# Designing a minibinder for a Methanobrevibacter single-stranded DNA-binding protein

The target is single-stranded DNA-binding protein from Methanobrevibacter sp.

Target sequence: MGNINNIVLEGNLTAAAILSRWTDGTPYCRFTIANNESYKNQDGQWQDITSFIDCQVKGAYAEAMAKHLLKGRHVTVTGRIKQNRWTDDQQQKHSAIYIKVNEISLAPGSFTPKTETPDAGPVTGPEPTENFDDLDAGIPF

Starting binder: SEEDESVMVRQYRKAFRSMAERNGLDFSPEQLRRMARAFSDALMESDDDDDSQEIYRETFAEFAREYKAEQQS

Predicted complex (target, then binder):
Amino acid sequence: MGNINNIVLEGNLTAAAILSRWTDGTPYCRFTIANNESYKNQDGQWQDITSFIDCQVKGAYAEAMAKHLLKGRHVTVTGRIKQNRWTDDQQQKHSAIYIKVNEISLAPGSFTPKTETPDAGPVTGPEPTENFDDLDAGIPF
Amino acid sequence: SEEDESVMVRQYRKAFRSMAERNGLDFSPEQLRRMARAFSDALMESDDDDDSQEIYRETFAEFAREYKAEQQS
Repeated sequence: MGNINNIVLEGNLTAAAILSRWTDGTPYCRFTIANNESYKNQDGQWQDITSFIDCQVKGAYAEAMAKHLLKGRHVTVTGRIKQNRWTDDQQQKHSAIYIKVNEISLAPGSFTPKTETPDAGPVTGPEPTENFDDLDAGIPF
Repeated sequence: SEEDESVMVRQYRKAFRSMAERNGLDFSPEQLRRMARAFSDALMESDDDDDSQEIYRETFAEFAREYKAEQQS
């Protein structure tokens, strides 16, 4: 008997998902969503925190959805939290978490492939492109 | 590509870079990116956490063999 594992998360894609296939022909794709939260700090000022959550989807659903998973697209995903763990040759333990996606809900009435909004600019969305180079500093191992 | 910007792939690249350094292999950033992506793809295909350590070792070994072949050409 397993424990409950279910997550619903909303956010915007940081980059377009790329459809790929394994040797047996099974399609798959990966993408990352930026999830933004606002909170009031100790000084009474509103602050934003953005979390970057990796998502994986495979099978026919990945093939059907990939063309809609464009940079900046607003989505809500449902699925399960999964963890990969491994030990390197120095016995150092590593782990990574991701959402194994069950369902993707696209923004209502808004699916503008390969089109940027004026507000998005080159990299002014929830996470500028240059900040991707700094993600490593904020991610625990 | 945009895949290289994922948190997971960056974690994989960092781990492979450390292992390469310990083994005296000077992989390029592009080679490390390919290794990290290959590892990520194999993990998704396996869909079984028990295989992660074996997949990690085999991915590194495959690229190490390729690296040595390039040094001899």

All structures and binding outcomes here come from computer predictions rather than measurements.

## Gly2 and Thr39

The binder gets glycine in place of Glu2 and threonine in place of Phe39. Is it a better binder than the starting design, our first baseline? No, it is predicted to be far worse, with no reliable pose. Glu2 has no lasting contact, but Phe39 rests against the target's Trp86, so losing that aromatic ring is the likelier cause.

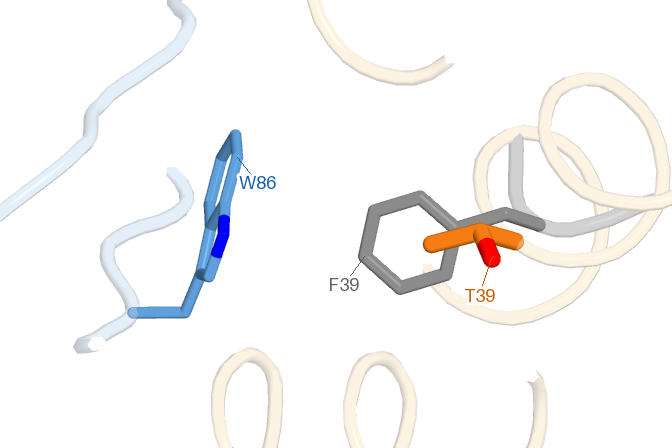
Threonine in place of Phe39 near target Trp86, with old side chains gray, new ones orange and target residues blue. Only one of the repeated predictions is pictured each time, with dashes for its possible hydrogen bonds; a bond that most other predictions lack is treated as absent in the text.

## Asp1 and His4

What happens with aspartate in place of Ser1 and histidine in place of Asp4? Predicted binding improves, making this the baseline. Neither old residue holds the target, nor does Asp1. His4, however, lies against the target's Thr14 and Ala15 and hydrogen-bonds to the Thr14 backbone, which may extend the interface.

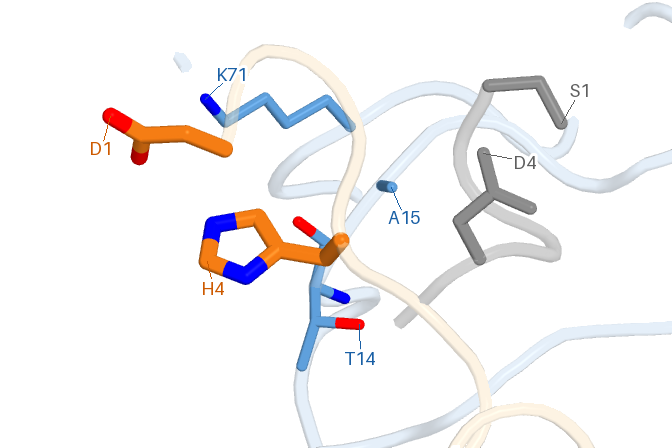
Asp1 and His4 with target Thr14, Ala15 and Lys71, old binder overlaid.

## Asn19 and Met41

Does asparagine in place of Met19, with methionine in place of Asp41, bind more tightly? No, predicted binding is far weaker, and no convincing complex forms. In the baseline, Met19 touches the target's Asp89, while Asp41 hydrogen-bonds to target Tyr28 and pairs with Arg30. Methionine cannot supply that charge, though either mutation could be responsible.

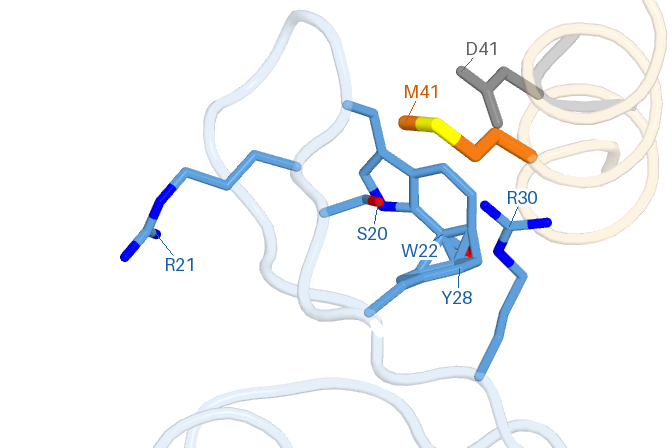
Methionine in place of Asp41 near target Trp22, Tyr28 and Arg30.

## Tyr22 and Met57

Suppose tyrosine in place of Arg22, with methionine in place of Arg57, beats the baseline. Do the predictions agree? No, it does far worse and has no dependable pose. Arg57 only grazes the target's Asp89, whereas Arg22 forms a salt bridge with it and hydrogen-bonds to target Gln90. Neutral tyrosine gives up that bridge.

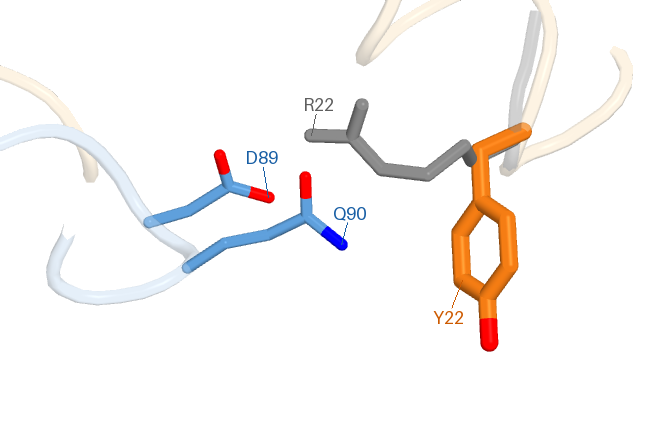
Tyrosine in place of Arg22, overlaid on the baseline pose near target Asp89 and Gln90.

## Gly6 and Val43

What comes of glycine in place of Ser6 and valine in place of Leu43? Predicted binding is roughly unchanged, so the baseline stays. Position 6 skims the target either way, and position 43 trades target Trp86 for Asn84, apparently tolerating a smaller hydrophobic side chain.

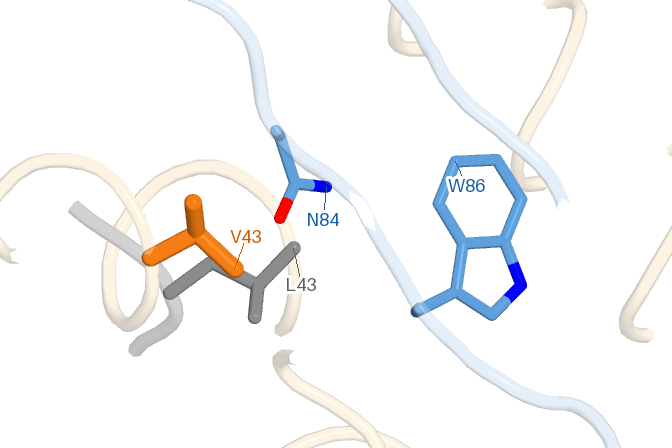
Valine in place of Leu43 near target Asn84 and Trp86.

## His45 and Ile53

Is binding tighter with histidine in place of Glu45 and isoleucine in place of Gln53? No, it is predicted to weaken. His45 exchanges hydrogen bonds to the target's Thr23 for ones to Trp22, Asp24 and Tyr28. Ile53 still touches target Thr87 but loses glutamine's bond to the Asp88 backbone, a possible cost of going nonpolar.

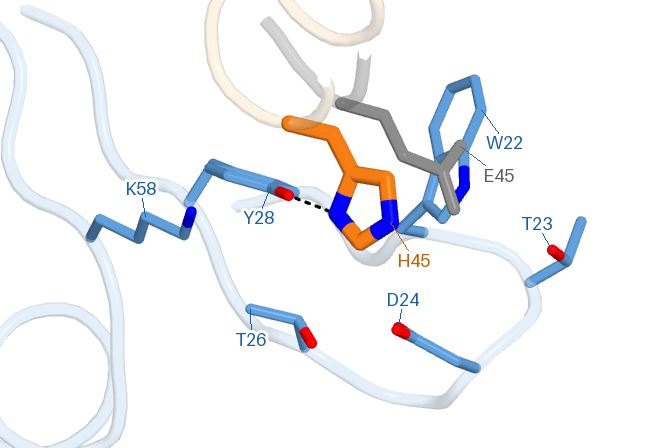
Histidine in place of Glu45 near target Trp22, Thr23, Asp24 and Tyr28.

## Asp3 and Lys5

Would you agree that aspartate in place of Glu3, with lysine in place of Glu5, makes a better binder? The prediction says it binds worse. Both positions have at most glancing contacts, before and after. Binder Val7 stops packing on target Asp54, but the contacts offer no clear explanation.

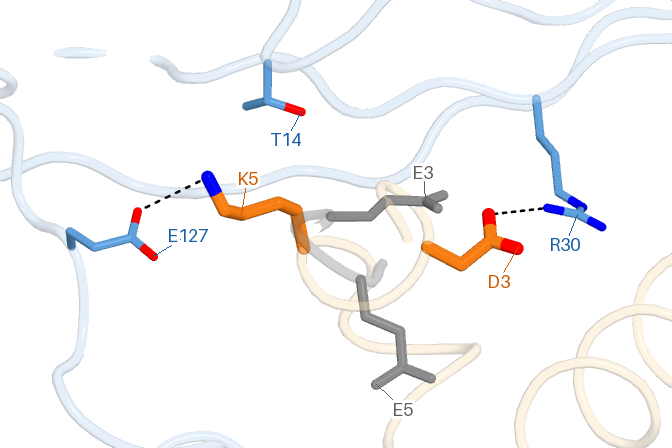
Asp3 and Lys5 with target Thr14, Arg30 and Glu127, old binder overlaid.

## Lys6 and Tyr22

What happens with lysine in place of Ser6 and tyrosine in place of Arg22? Predicted binding gets much weaker, with no trustworthy pose. Ser6 contributes little contact, so suspicion again falls on losing the salt bridge to target Asp89.

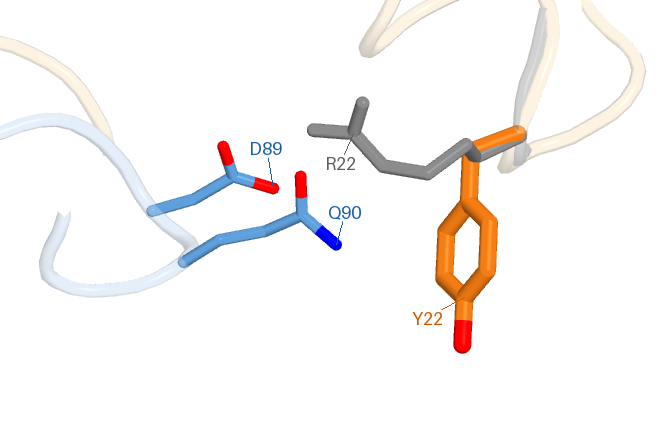
Tyrosine in place of Arg22, overlaid on the baseline pose beside target Asp89 and Gln90.

## Lys39 and Ser53

Does lysine in place of Phe39, with serine in place of Gln53, tighten binding? No, modelled binding is weaker. Lys39 still reaches the target's Trp86, though perhaps less snugly than a ring. Ser53 bonds to the target backbone at Thr87 instead of Asp88, and binder Gln11 loses its hold on Trp86.

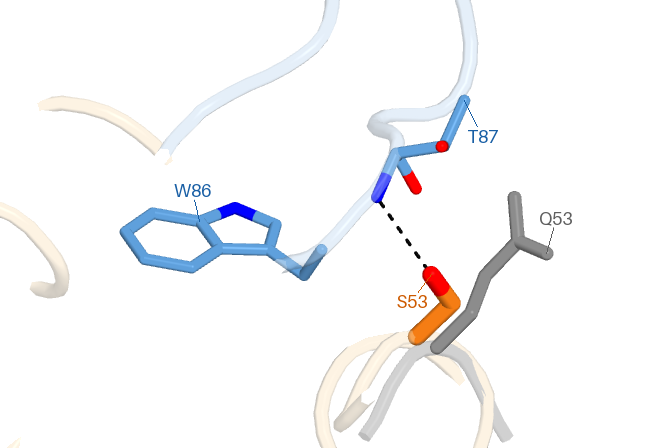
Serine in place of Gln53 near target Trp86 and Thr87, old binder overlaid.

## Met12 and Gln52

Say methionine in place of Tyr12, with glutamine in place of Ser52, improves on the baseline. Agree or disagree? Disagree: predicted binding is far worse. Met12 still meets the target's Trp86 but lacks the hydroxyl that bonds to target Asn84. Gln52 moves from target Trp86 and Thr87 to Asn84 and Arg85, evidently without rescuing the pair.

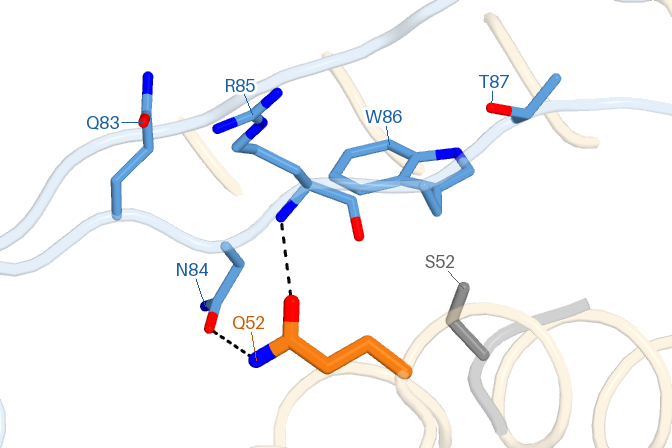
Glutamine in place of Ser52 along target Gln83 to Thr87.

## Trp11 and Leu45

How does binding respond to tryptophan in place of Gln11 and leucine in place of Glu45? It is predicted to fall sharply, leaving no credible pose. Gln11 hydrogen-bonds to target Trp86 in the baseline, and a bulky indole may not fit there. Leucine also forfeits Glu45's bonds to target Thr23.

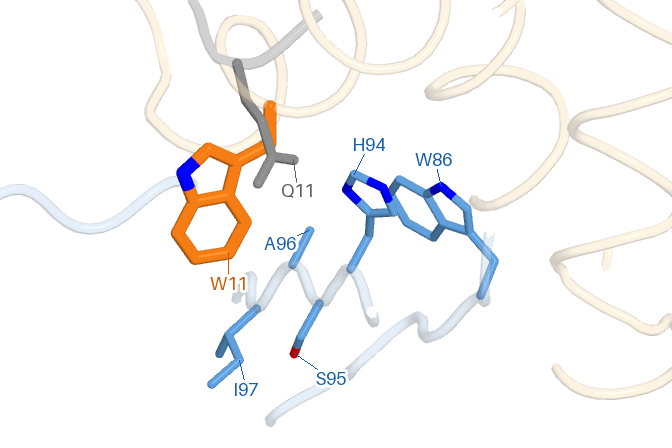
Tryptophan in place of Gln11 near target Trp86 and His94 to Ile97.

## Phe19 and His56

Does phenylalanine in place of Met19, with histidine in place of Tyr56, bind more tightly? No, computed binding is weaker. Phe19 keeps the contact with target Asp89. Tyr56 lies across target Trp86, Asp88 and Asp89, but the smaller His56 only brushes Thr87. The binder shifts, and its Asp49 loses a salt bridge to target Arg85.

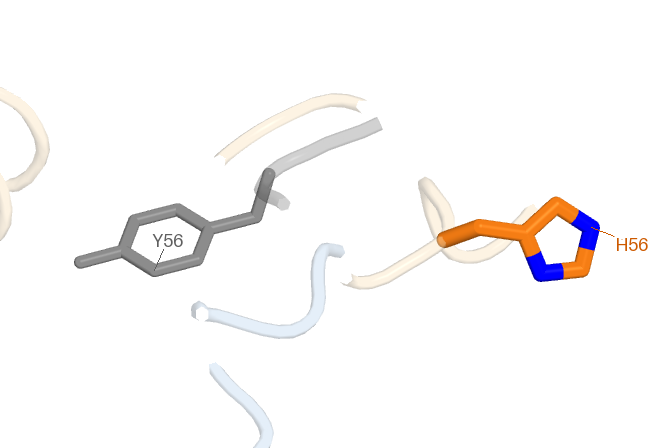
Histidine in place of Tyr56, old binder overlaid, with no target residue close enough to draw.

## Pro3 and Asp45

Would proline in place of Glu3, with aspartate in place of Glu45, make a better binder? No, the two are predicted to be about equal, and the baseline stands. Position 3 remains peripheral, while Asp45, still acidic, preserves the contacts with target Trp22 and Thr23.

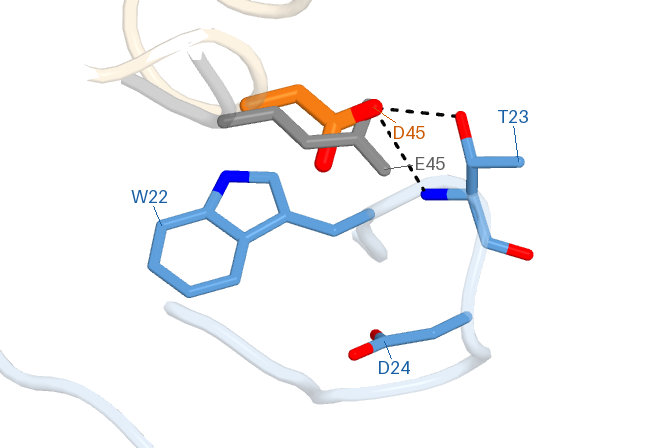
Aspartate in place of Glu45 near target Trp22, Thr23 and Asp24.

## Asp12 and Glu44

What happens with aspartate in place of Tyr12 and glutamate in place of Met44? Predicted binding drops steeply, and no pose is convincing. Tyr12 packs against the target's Trp86, and Met44 against its Trp22 and Gln56. Burying carboxylates on those surfaces is probably costly.

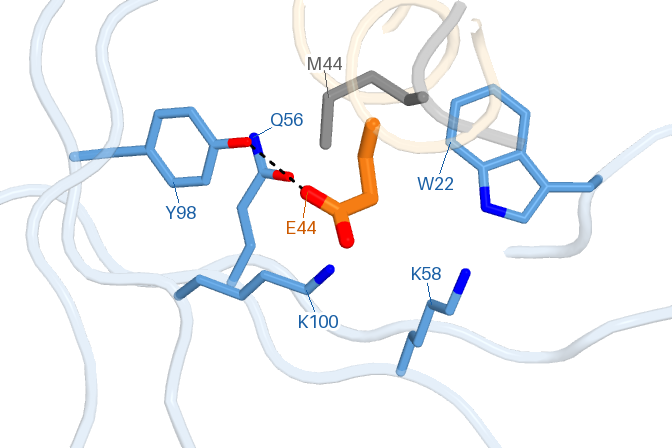
Glutamate in place of Met44 near target Trp22, Gln56 and Lys58.

## Met45 and Gly52

Is binding tighter with methionine in place of Glu45 and glycine in place of Ser52? Yes, it is predicted to be, and this becomes the baseline. The pose shifts as Met45 leaves target Thr23 and lies along Trp22, Tyr28 and Lys58, a plausible home for a long, flexible nonpolar chain. Gly52 swaps serine's contacts with target Trp86 and Thr87 for a backbone-to-backbone hydrogen bond with Arg85. Either mutation may help.

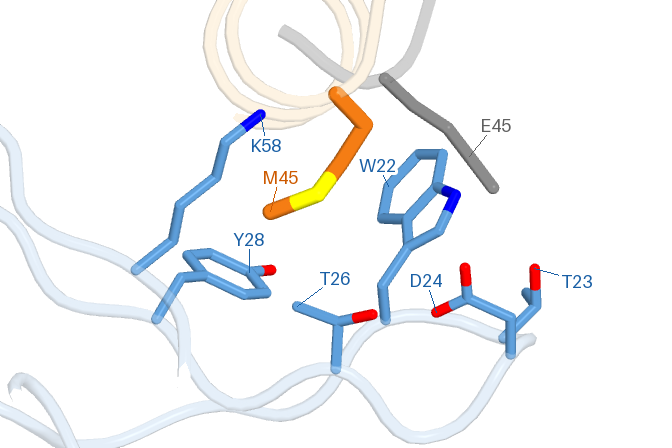
Methionine in place of Glu45 near target Trp22, Tyr28 and Lys58.

## His6 and Tyr22

Suppose histidine in place of Ser6, with tyrosine in place of Arg22, beats this baseline. Does the prediction agree? No, it is far worse, without a reliable pose. Ser6 only skims target Thr32 and Asp54. Tyr22 has now fared badly with different partners, implicating its lost pairing with target Asp89, though it is never tested alone.

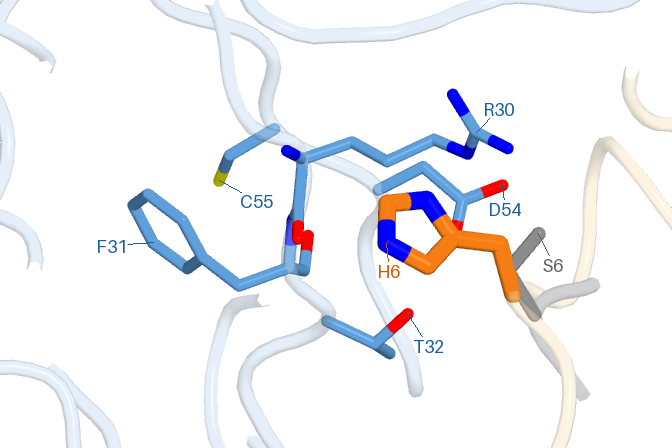
Histidine in place of Ser6 near target Arg30, Thr32 and Asp54.

## Phe4 and Phe44

What comes of phenylalanine in place of both His4 and Met44? Predicted binding improves, and both mutations join the baseline. His4 by now hardly reaches target Thr14, whereas Phe4 settles against Thr14, Thr32 and Phe52. Phe44 keeps methionine's packing on target Tyr28 and Gln56 and adds Val57, Lys58, Tyr98 and Lys100. Broad nonpolar rings seem to suit both patches.

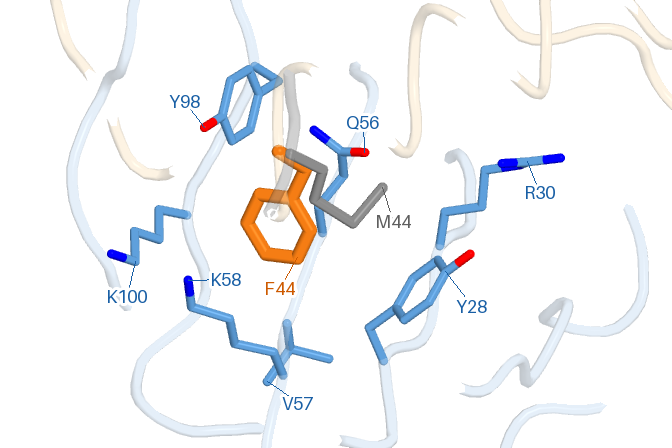
Phenylalanine in place of Met44 among target Tyr28, Gln56, Lys58, Tyr98 and Lys100.

## Gln4 and His44

Does glutamine in place of Phe4, with histidine in place of Phe44, bind more tightly? No, predicted binding is much weaker, with no dependable pose. Both replacements are more polar and probably cover the patches around target Phe52 and Tyr98 less well. Their separate effects are unknown.

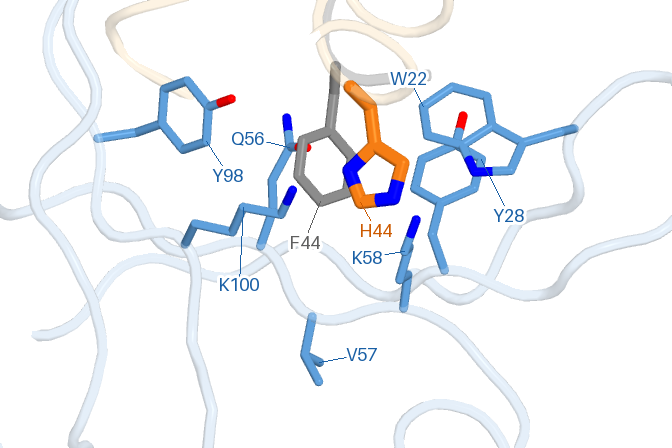
Histidine in place of Phe44 near target Tyr28, Gln56 and Tyr98.

## Asp2 and Val15

Would you agree that aspartate in place of Glu2, with valine in place of Ala15, beats the baseline? The prediction has them about equal, so neither mutation is kept. Where the old residues make no lasting contact, Asp2 pairs with target Lys71 and Val15 touches target His94. Extra contacts need not bring a gain.

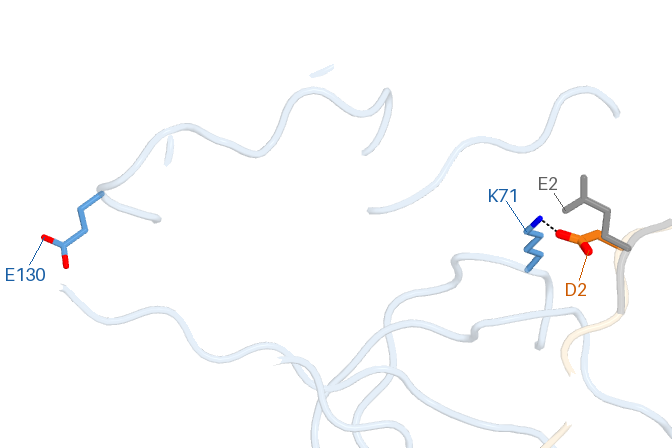
Aspartate in place of Glu2 with target Lys71 and Glu130.

## What this target wants

The best design comes from the Phe4 and Phe44 round and also carries Asp1, Met45 and Gly52. It is predicted to bind far better than the starting design.

Final binder: DEEFESVMVRQYRKAFRSMAERNGLDFSPEQLRRMARAFSDALFMSDDDDDGQEIYRETFAEFAREYKAEQQS

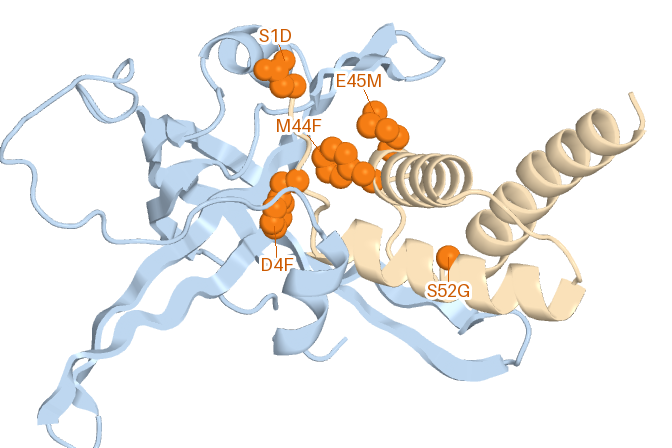
The final complex, with the target pale blue, the binder pale orange and changed side chains as orange spheres.

The predictions favor nonpolar coverage of the target's aromatic patches: binder Phe4 by target Phe52, Phe44 between target Tyr28 and Tyr98, and Met45 beside target Trp22. They also favor keeping binder Tyr12, Phe39 and Tyr56 around target Trp86, with Gln11 alongside and Gly52 against the Arg85 backbone. Binder Val7 and Met8, never mutated, hold on around target Asp54.

Charge pairs complete the modelled interface, notably binder Arg22 with target Asp89 and binder Asp41 with target Arg30. Since mutations come in pairs, each lesson is an inference, but the predictions argue against neutralizing those charges, replacing the rings around Trp86, adding bulk at binder position 11, or putting a polar side chain at position 44.